# Fitting a nanobody to a strand and loop of YkuS

How does a binder grip a surface that mixes oily side chains, exposed backbone and a negative charge? The oily groups need partners of the right shape, while polar groups that lose their water need new hydrogen bonds. A site on a YkuS family protein from Bacillota poses this problem, with a short strand lying among helices and a long loop.

The structures here are computed, as is the direction of each change in binding, and no measurement has confirmed either.

Target sequence: MNNKIVVENTLNSHIDFLKNSGYDVHKLYQNKNLNNIQSNVYDAIVISSLANTPMSSNNLPNTPIIEAEGKTPEEVYDMIKTNIQ

Starting nanobody: QVQLQESGGGLVQAGGSLRLSCAASERTSSLNTIGWFRQGPGKEREFAAAILPRLGLTYYADSVKGRFTISRDNDKNTVYLQMNSLKPDDTAVYYCAARKSDVIRIGTKPSYYDYWGQGTQVTVSS

Modelled complex:
């Protein structure tokens, strides 16, 4: 596993927590499409809500997606760990 | 515990159509992913199509793209697979599968899915 994750740039507290937890956090900016995220590079993609995230097609990336809305940074961290292993 | 029940299988001539149904024992919007797999004679179970019922997002295997359409009716807790332009190679037992998880993932391998129906036979004659 690469310990690399993509996190929506607006999720400041989650970004801080995940960086402090040892993840290499790459930011997803609001105008970027999820379909452009390279397969097999990242362990997870963390966004606020999939309903509000731009997608150019019905094809989801192969990388696991975690919606952070209503979740603490600790909860998101645990979801990432559960899915990587 | 999610229970899934397939229906709508049968015998159809090549070029024909069938509509499969997968009824779920709980709200489809609370499931992460519902997918269809198929197993032809002497073959391994292979991915056909999937839907994220909450958002209506869909994904298809290349072998069925353009011919099959997955859809859902969240009020009836049911997912459908509309199969058009059927070919003899589409002959298989079709399985509905579901993943109940907070993490969104489209898995094309059977191991990604937690719950399975019993299957419905589709036979396409030449």
């Amino acid at each position: 596993m690469n310990n690399k994750i993509v996190v929506e740039n607006t999720l400041n507290s989650h970004i801080d927590f995940l960086k402090n937890s040892g993840y290499d956090v790459h930011k997803l900016y609001q105008n970027k499409n999820l379909n452009n995220i390279q397969s097999n590079v990242y362990d997870a993609i963390v966004i606020s809500s999939l309903a509000n995230t731009p997608m150019s097609s019905n094809n989801l990336p192969n990388t696991p997606i975690i919606e952070a809305e209503g979740k603490t940074p600790e909860e998101v961290y645990d979801m990432i760990k559960t899915n990587i292993q | 515990q999610v229970q899934l029940q397939e229906s709508g299988g049968g015998l159809v001539q090549a070029g024909g159509s069938l509509r499969l149904s997968c009824a779920a024992s709980e709200r489809t919007s609370s499931l992460n992913t519902i997918g269809w797999f198929r197993q032809g004679p002497g073959k391994e179970r292979e991915f056909a199509a999937a839907i994220l019922p909450r958002l209506g997002l869909t994904y298809y295997a290349d072998s069925v793209k353009g011919r099959f359409t997955i859809s859902r009716d969240n009020d009836k807790n049911t997912v459908y697979l509309q199969m058009n332009s059927l070919k003899p190679d589409d002959t298989a037992v079709y399985y509905c599968a579901a993943r109940k998880s907070d993490v969104i993932r489209i898995g094309t391998k059977p191991s990604y899915y937690d719950y399975w129906g019993q299957g419905t036979q589709v036979t396409v004659s030449s």

The nanobody uses two loops. From CDR3, I104 forms a backbone hydrogen bond with target I65, flanked by contacts from V103, R105 and I106. From CDR2, L52 and L55 meet target leucines, T58 hydrogen-bonds to target N58, and R54 pairs with target E67. Each design is made from the best one so far, called the baseline, and compared with it.

## 1. R54Y

In CDR2, tyrosine replaces the arginine that forms a salt bridge with target E67. Predicted binding is much weaker, and the model cannot place the nanobody reliably. Tyrosine can donate a hydrogen bond but has no positive charge, so losing the ion pair is the likely cause.

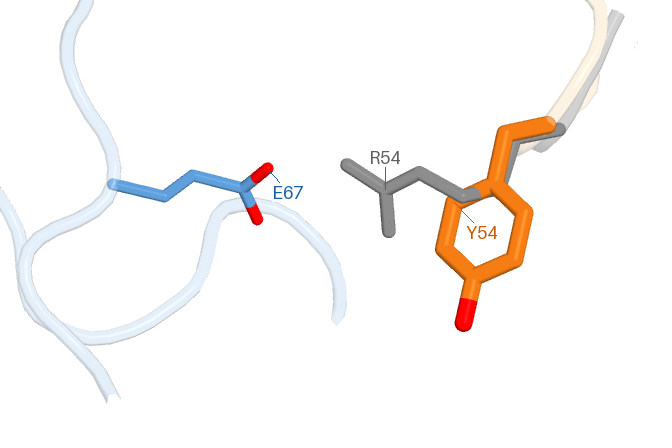
R54Y beside target E67, with the old side chain in gray, the new one in orange and the target in blue. These views use one predicted model apiece and draw its polar contacts as dashes; a bond that most other predictions lack is treated as absent in the text.

## 2. I104L

CDR3 residue I104, which lies against target L50, I65 and E67, becomes leucine. The calculation strongly disfavors this and finds no convincing complex. The two residues are isomers, which points to shape: isoleucine branches next to the backbone and suits the extended conformation used in strand pairing.

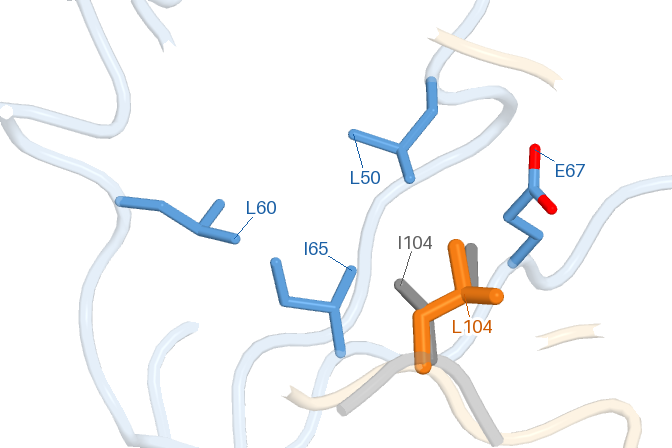
I104L among target L50, L60, I65 and E67.

## 3. R54F, L55E and V103P

This design changes R54, the partner of target E67, along with L55, which touches target L50 and A51, and V103, which covers target P64, I66, M79 and N83. The modelled interaction gets far weaker, with no dependable arrangement to inspect. Any of the three could be responsible, since phenylalanine removes a charge, glutamate brings one to an oily patch, and proline constrains the backbone beside I104.

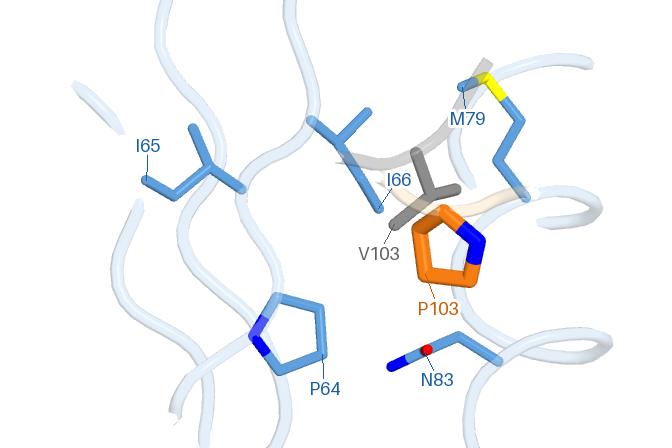
V103P with target P64, I65, I66, M79 and N83.

## 4. I106L

Leucine replaces CDR3 residue I106, whose partner is target L60. The substitution is predicted to boost binding, and it joins the baseline.

L106 keeps target L60 and also reaches M55, P61 and I65. Elsewhere, binder Y59 settles against target L60, and binder R105 gains a hydrogen bond to the backbone of target N83. Leucine branches one carbon farther out, which may suit the contour of this target loop. The same exchange is disfavored at 104, so calling a substitution conservative says little without its surroundings.

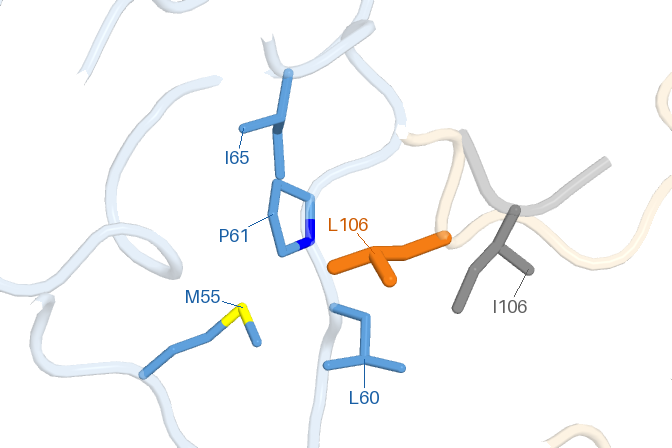
I106L with target M55, L60, P61 and I65.

## 5. S101I

S101 in CDR3 only grazes target N83, and here it becomes isoleucine. Predicted binding is weaker.

The larger side chain still hardly reaches N83. Binder L57 gains contact with target S57 and L60, but L106 loses target M55 and I65, and binder D102 comes close to the similarly charged target E67. The added bulk seems to disturb its neighbors without finding anything to bury itself against.

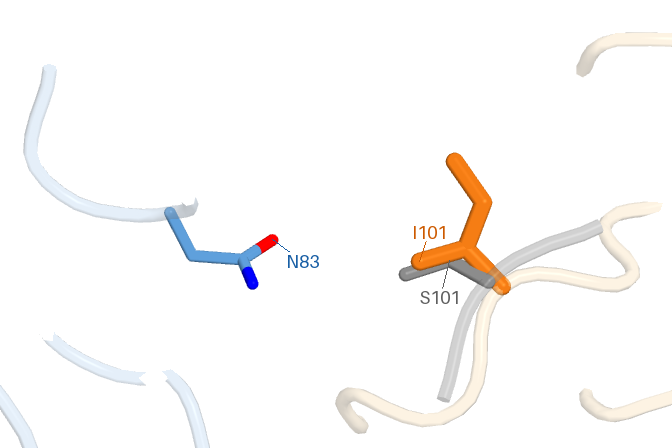
S101I near target N83.

## 6. L55W, R99K and S101L

Tryptophan replaces L55, which rests on target L50, while lysine and leucine replace R99 and S101, both at the fringe of target N83. The combination is predicted to be very harmful.

W55 spans target L50, A51 and E67, and a few contacts appear elsewhere. However, K99 and L101 make no lasting contact, and binder L106 again loses target M55 and I65. A wider footprint need not mean a better fit, though the blame cannot be assigned to one substitution.

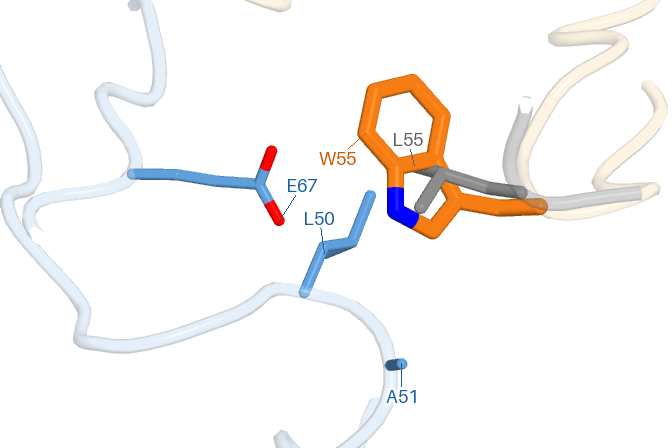
L55W with target L50, A51 and E67.

## 7. Y59D, D102G and Y112W

The residues changed are Y59 in CDR2, which leans on target L60, and D102 and Y112 in CDR3, which skim target M79 and N62 respectively. Predicted binding is far weaker, and the binder's position becomes uncertain. Aspartate is a poor partner for leucine and glycine may loosen CDR3, but neither effect is separated from that of the tryptophan.

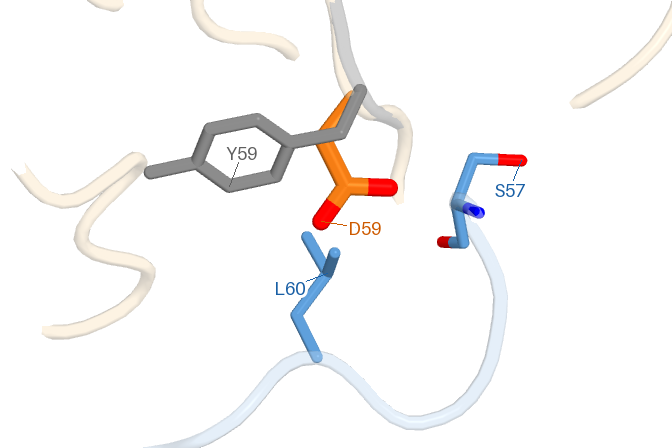
Y59D laid onto the earlier design's pose, with target S57 and L60.

## 8. I104P, R105Y and Y112F

Proline replaces the strand-pairing I104. Tyrosine replaces R105, which touches target P64 and bonds to the backbone of N83, and phenylalanine replaces Y112 at the edge of target N62. The set is heavily disfavored by the calculation, which yields no trustworthy complex. Proline is a natural suspect because it lacks a backbone NH and fits poorly in paired strands, although it is not tested alone.

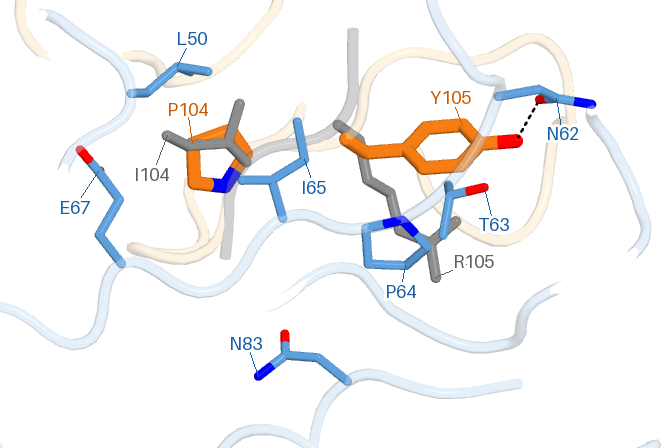
I104P and R105Y with target L50, N62, T63, P64, I65, E67 and N83.

## 9. G107P

G107 in CDR3, in faint contact with target P61 and N62, becomes proline. The modelled interaction gets stronger, so the baseline now carries I106L and G107P.

P107 has no steady contact of its own, but the nanobody shifts on the target. Binder L57 meets target N58 and L60, and Y59 bonds to the backbone of target L60, while L106 gives up target M55 and I65. The benefit is probably indirect: exchanging the most flexible residue for the most rigid may hold CDR3 in a useful shape.

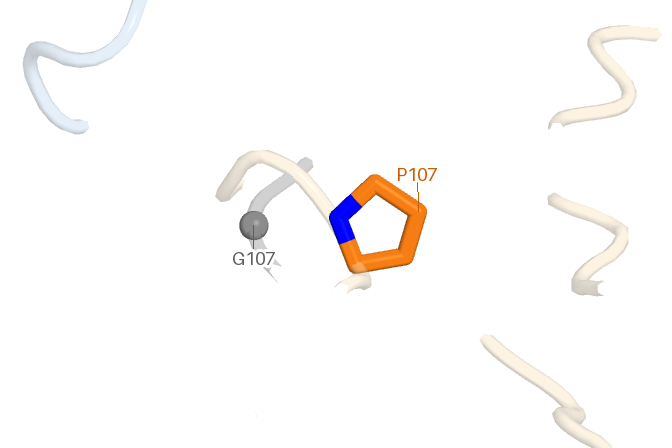
G107P with the old binder laid onto the new pose, and no target residue near enough to draw.

## 10. R105F

Phenylalanine takes the place of R105, which lies on target P64 and hydrogen-bonds to the backbone of N83. This is predicted to diminish binding sharply, and no reliable pose emerges. A phenyl ring cannot supply arginine's hydrogen bonds, which may matter in this particular sequence background.

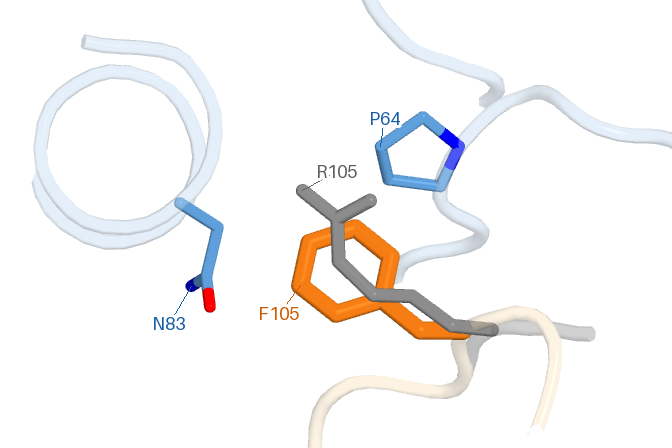
R105F beside target P64 and N83.

## 11. L52F, R105F and Y112K

R105F is tried again at target P64, now with substitutions at L52, which brushes target L60, and Y112, which has no steady partner. The trio is favored by the calculation, and all three enter the baseline.

F52 sits against target L60 and F105 against P64, a common pairing of an aromatic ring with proline. CDR2 rearranges, with T58 forming hydrogen bonds to target S57 and the backbone of N58, while Y59 releases target L60 and L57 releases N58.

Since R105F alone is disfavored, L52F, Y112K or both must change its context. Better anchoring of CDR2 is a plausible explanation, but K112 cannot be excluded just because it lacks a contact.

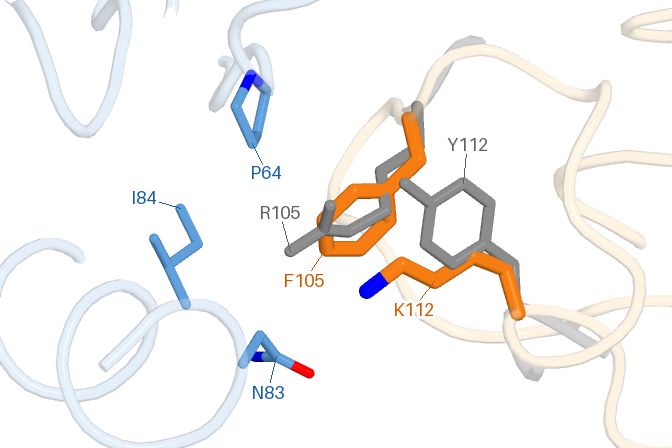
R105F and Y112K with target P64, N83 and I84.

## 12. D102T

Threonine replaces CDR3 residue D102, which lies just within reach of target K71 and M79. Predicted binding is weaker. T102 makes only glancing contact with target I65 and M79, and although some packing appears elsewhere, binder T58 loses its bonds to target S57 and N58. The cost may come from that distant change, or from removing a negative charge near target K71.

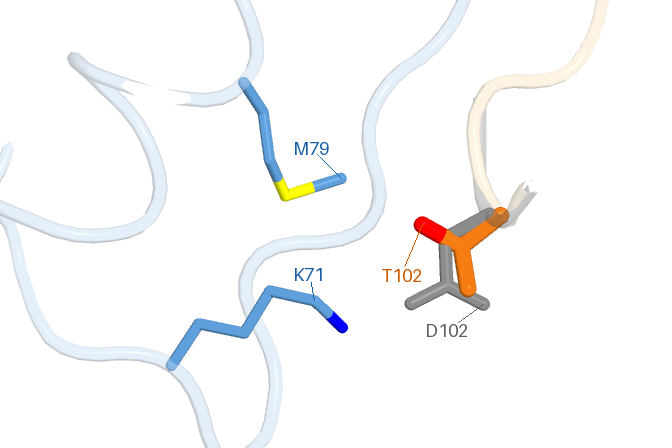
D102T near target K71 and M79.

## 13. I104M

I104, now nestled among target L50, L60, I65 and E67, becomes methionine. The modelled interaction gets much weaker.

M104 keeps the backbone bond to target I65 and reaches M55, but loses L60 and E67. Hydrogen bonds from binder T58 and S101 are lost too. The backbone pairing alone is apparently not enough, and a flexible, unbranched chain seems to fill this space less well.

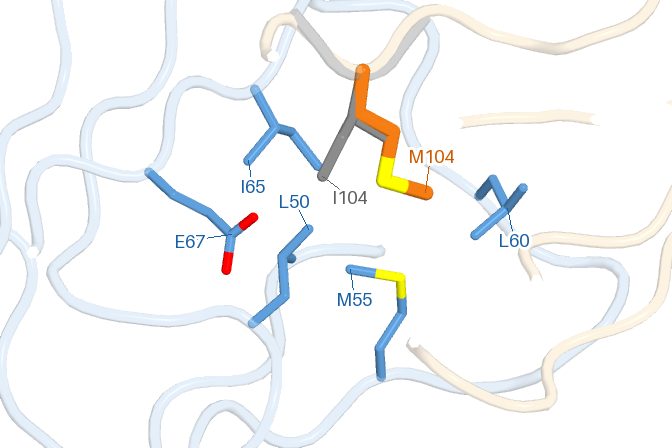
I104M among target L50, M55, L60, I65 and E67.

## 14. V103Y

Tyrosine replaces V103, which fits against target I66, N83 and I84. The substitution is predicted to be very harmful, leaving the complex without a well-defined structure. Valine occupies a spot where the target's strand meets a helix, and there is probably too little room for a large ring.

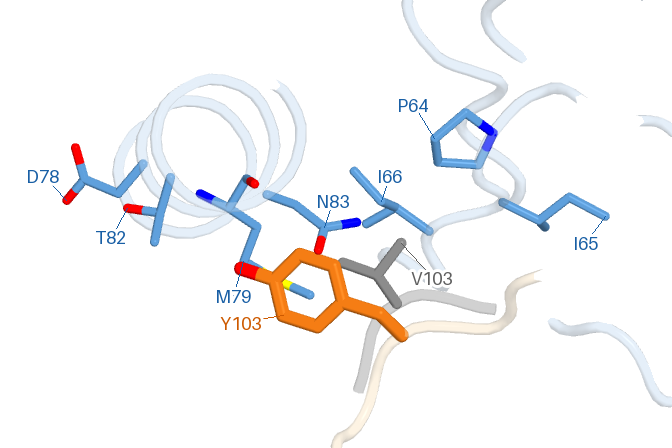
V103Y with target P64, I65, I66, D78, M79, T82 and N83.

## 15. L55G

This substitution removes the CDR2 side chain that covers target L50. Predicted binding is far weaker. G55 scarcely reaches target L50 and A51, and although binder F52 picks up L50, I104 loses target L60 and S101 loses its bond to N83. Lost hydrophobic burial and a looser backbone could both contribute.

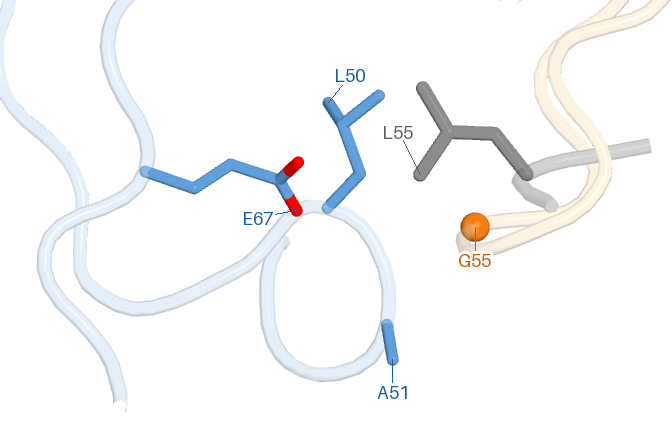
L55G with target L50, A51 and E67.

## 16. R54L, I104L and L106P

Three contacts change together: R54 with target E67, I104 with the target strand, and L106 with target L60. The calculation strongly disfavors the result and cannot settle on a bound arrangement. This agrees with the earlier single substitutions at 54 and 104, while the proline's share remains unknown.

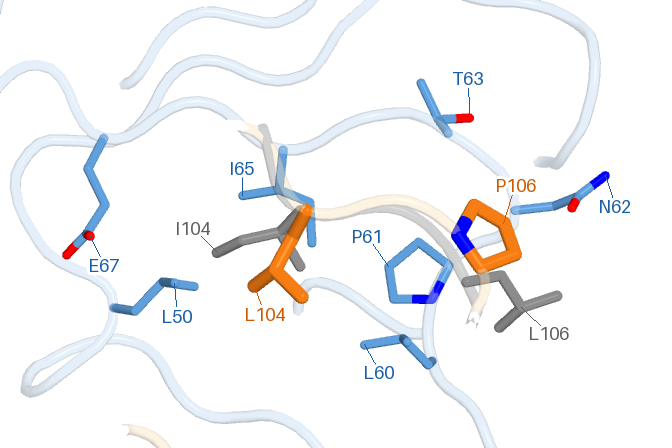
I104L and L106P with target L50, L60, P61, N62, T63, I65 and E67.

## 17. I104R

Arginine replaces I104 amid target L50, L60, I65 and E67. It is predicted to diminish binding greatly, and the model offers no credible pose. Despite the nearby glutamate, the surroundings are mostly hydrocarbon, so burying a long, charged side chain probably costs more than an ion pair could repay.

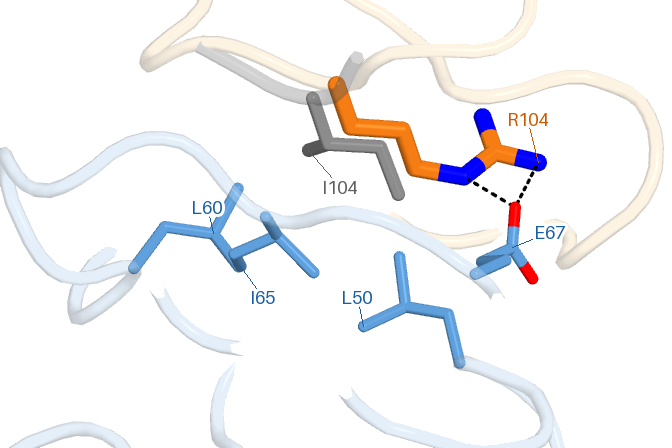
I104R among target L50, L60, I65 and E67.

## What this target wants

The best design is number 11, carrying L52F, R105F, I106L, G107P and Y112K. Its predicted binding is far stronger than that of the starting nanobody, and its interface is modelled with confidence.

Final sequence: QVQLQESGGGLVQAGGSLRLSCAASERTSSLNTIGWFRQGPGKEREFAAAIFPRLGLTYYADSVKGRFTISRDNDKNTVYLQMNSLKPDDTAVYYCAARKSDVIFLPTKPSKYDYWGQGTQVTVSS

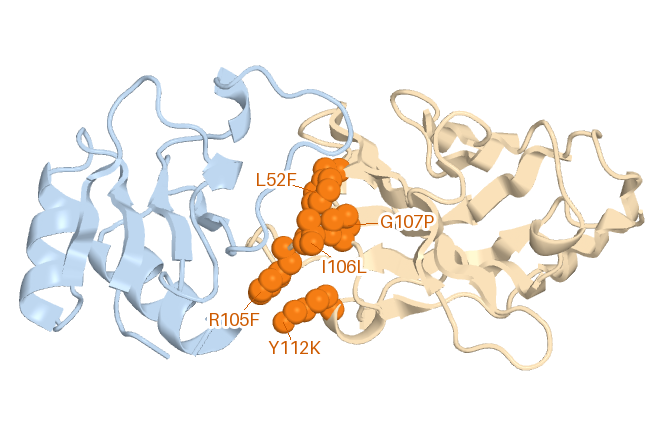
The final complex, with the target in pale blue, the binder in pale orange and the side chains that differ from the start as orange spheres.

The predictions favor a CDR3 that pairs with the backbone of target I65 and presents compact, branched hydrophobic side chains. Binder I104 is preferred over leucine, methionine and arginine, and V103 over tyrosine. Leucine at 106 suits the target loop around L60, and proline at 107 appears to help through loop shape. Phenylalanine at 105 covers target P64, but is favored only in the design that also carries F52 and K112.

In CDR2, the predictions favor a positive charge at 54 facing target E67 and a leucine at 55 over target L50. The best model also has binder F52 and L57 on target L60, and T58 hydrogen-bonded to target S57 and N58. At the rim of the interface, CDR3 residues S101 and D102 fare better than the replacements tried.

The calculations argue against removing the salt bridge, stripping the side chain from 55, crowding 103, or reshaping or charging 104. The predicted gains come from keeping that core and adjusting the residues around it.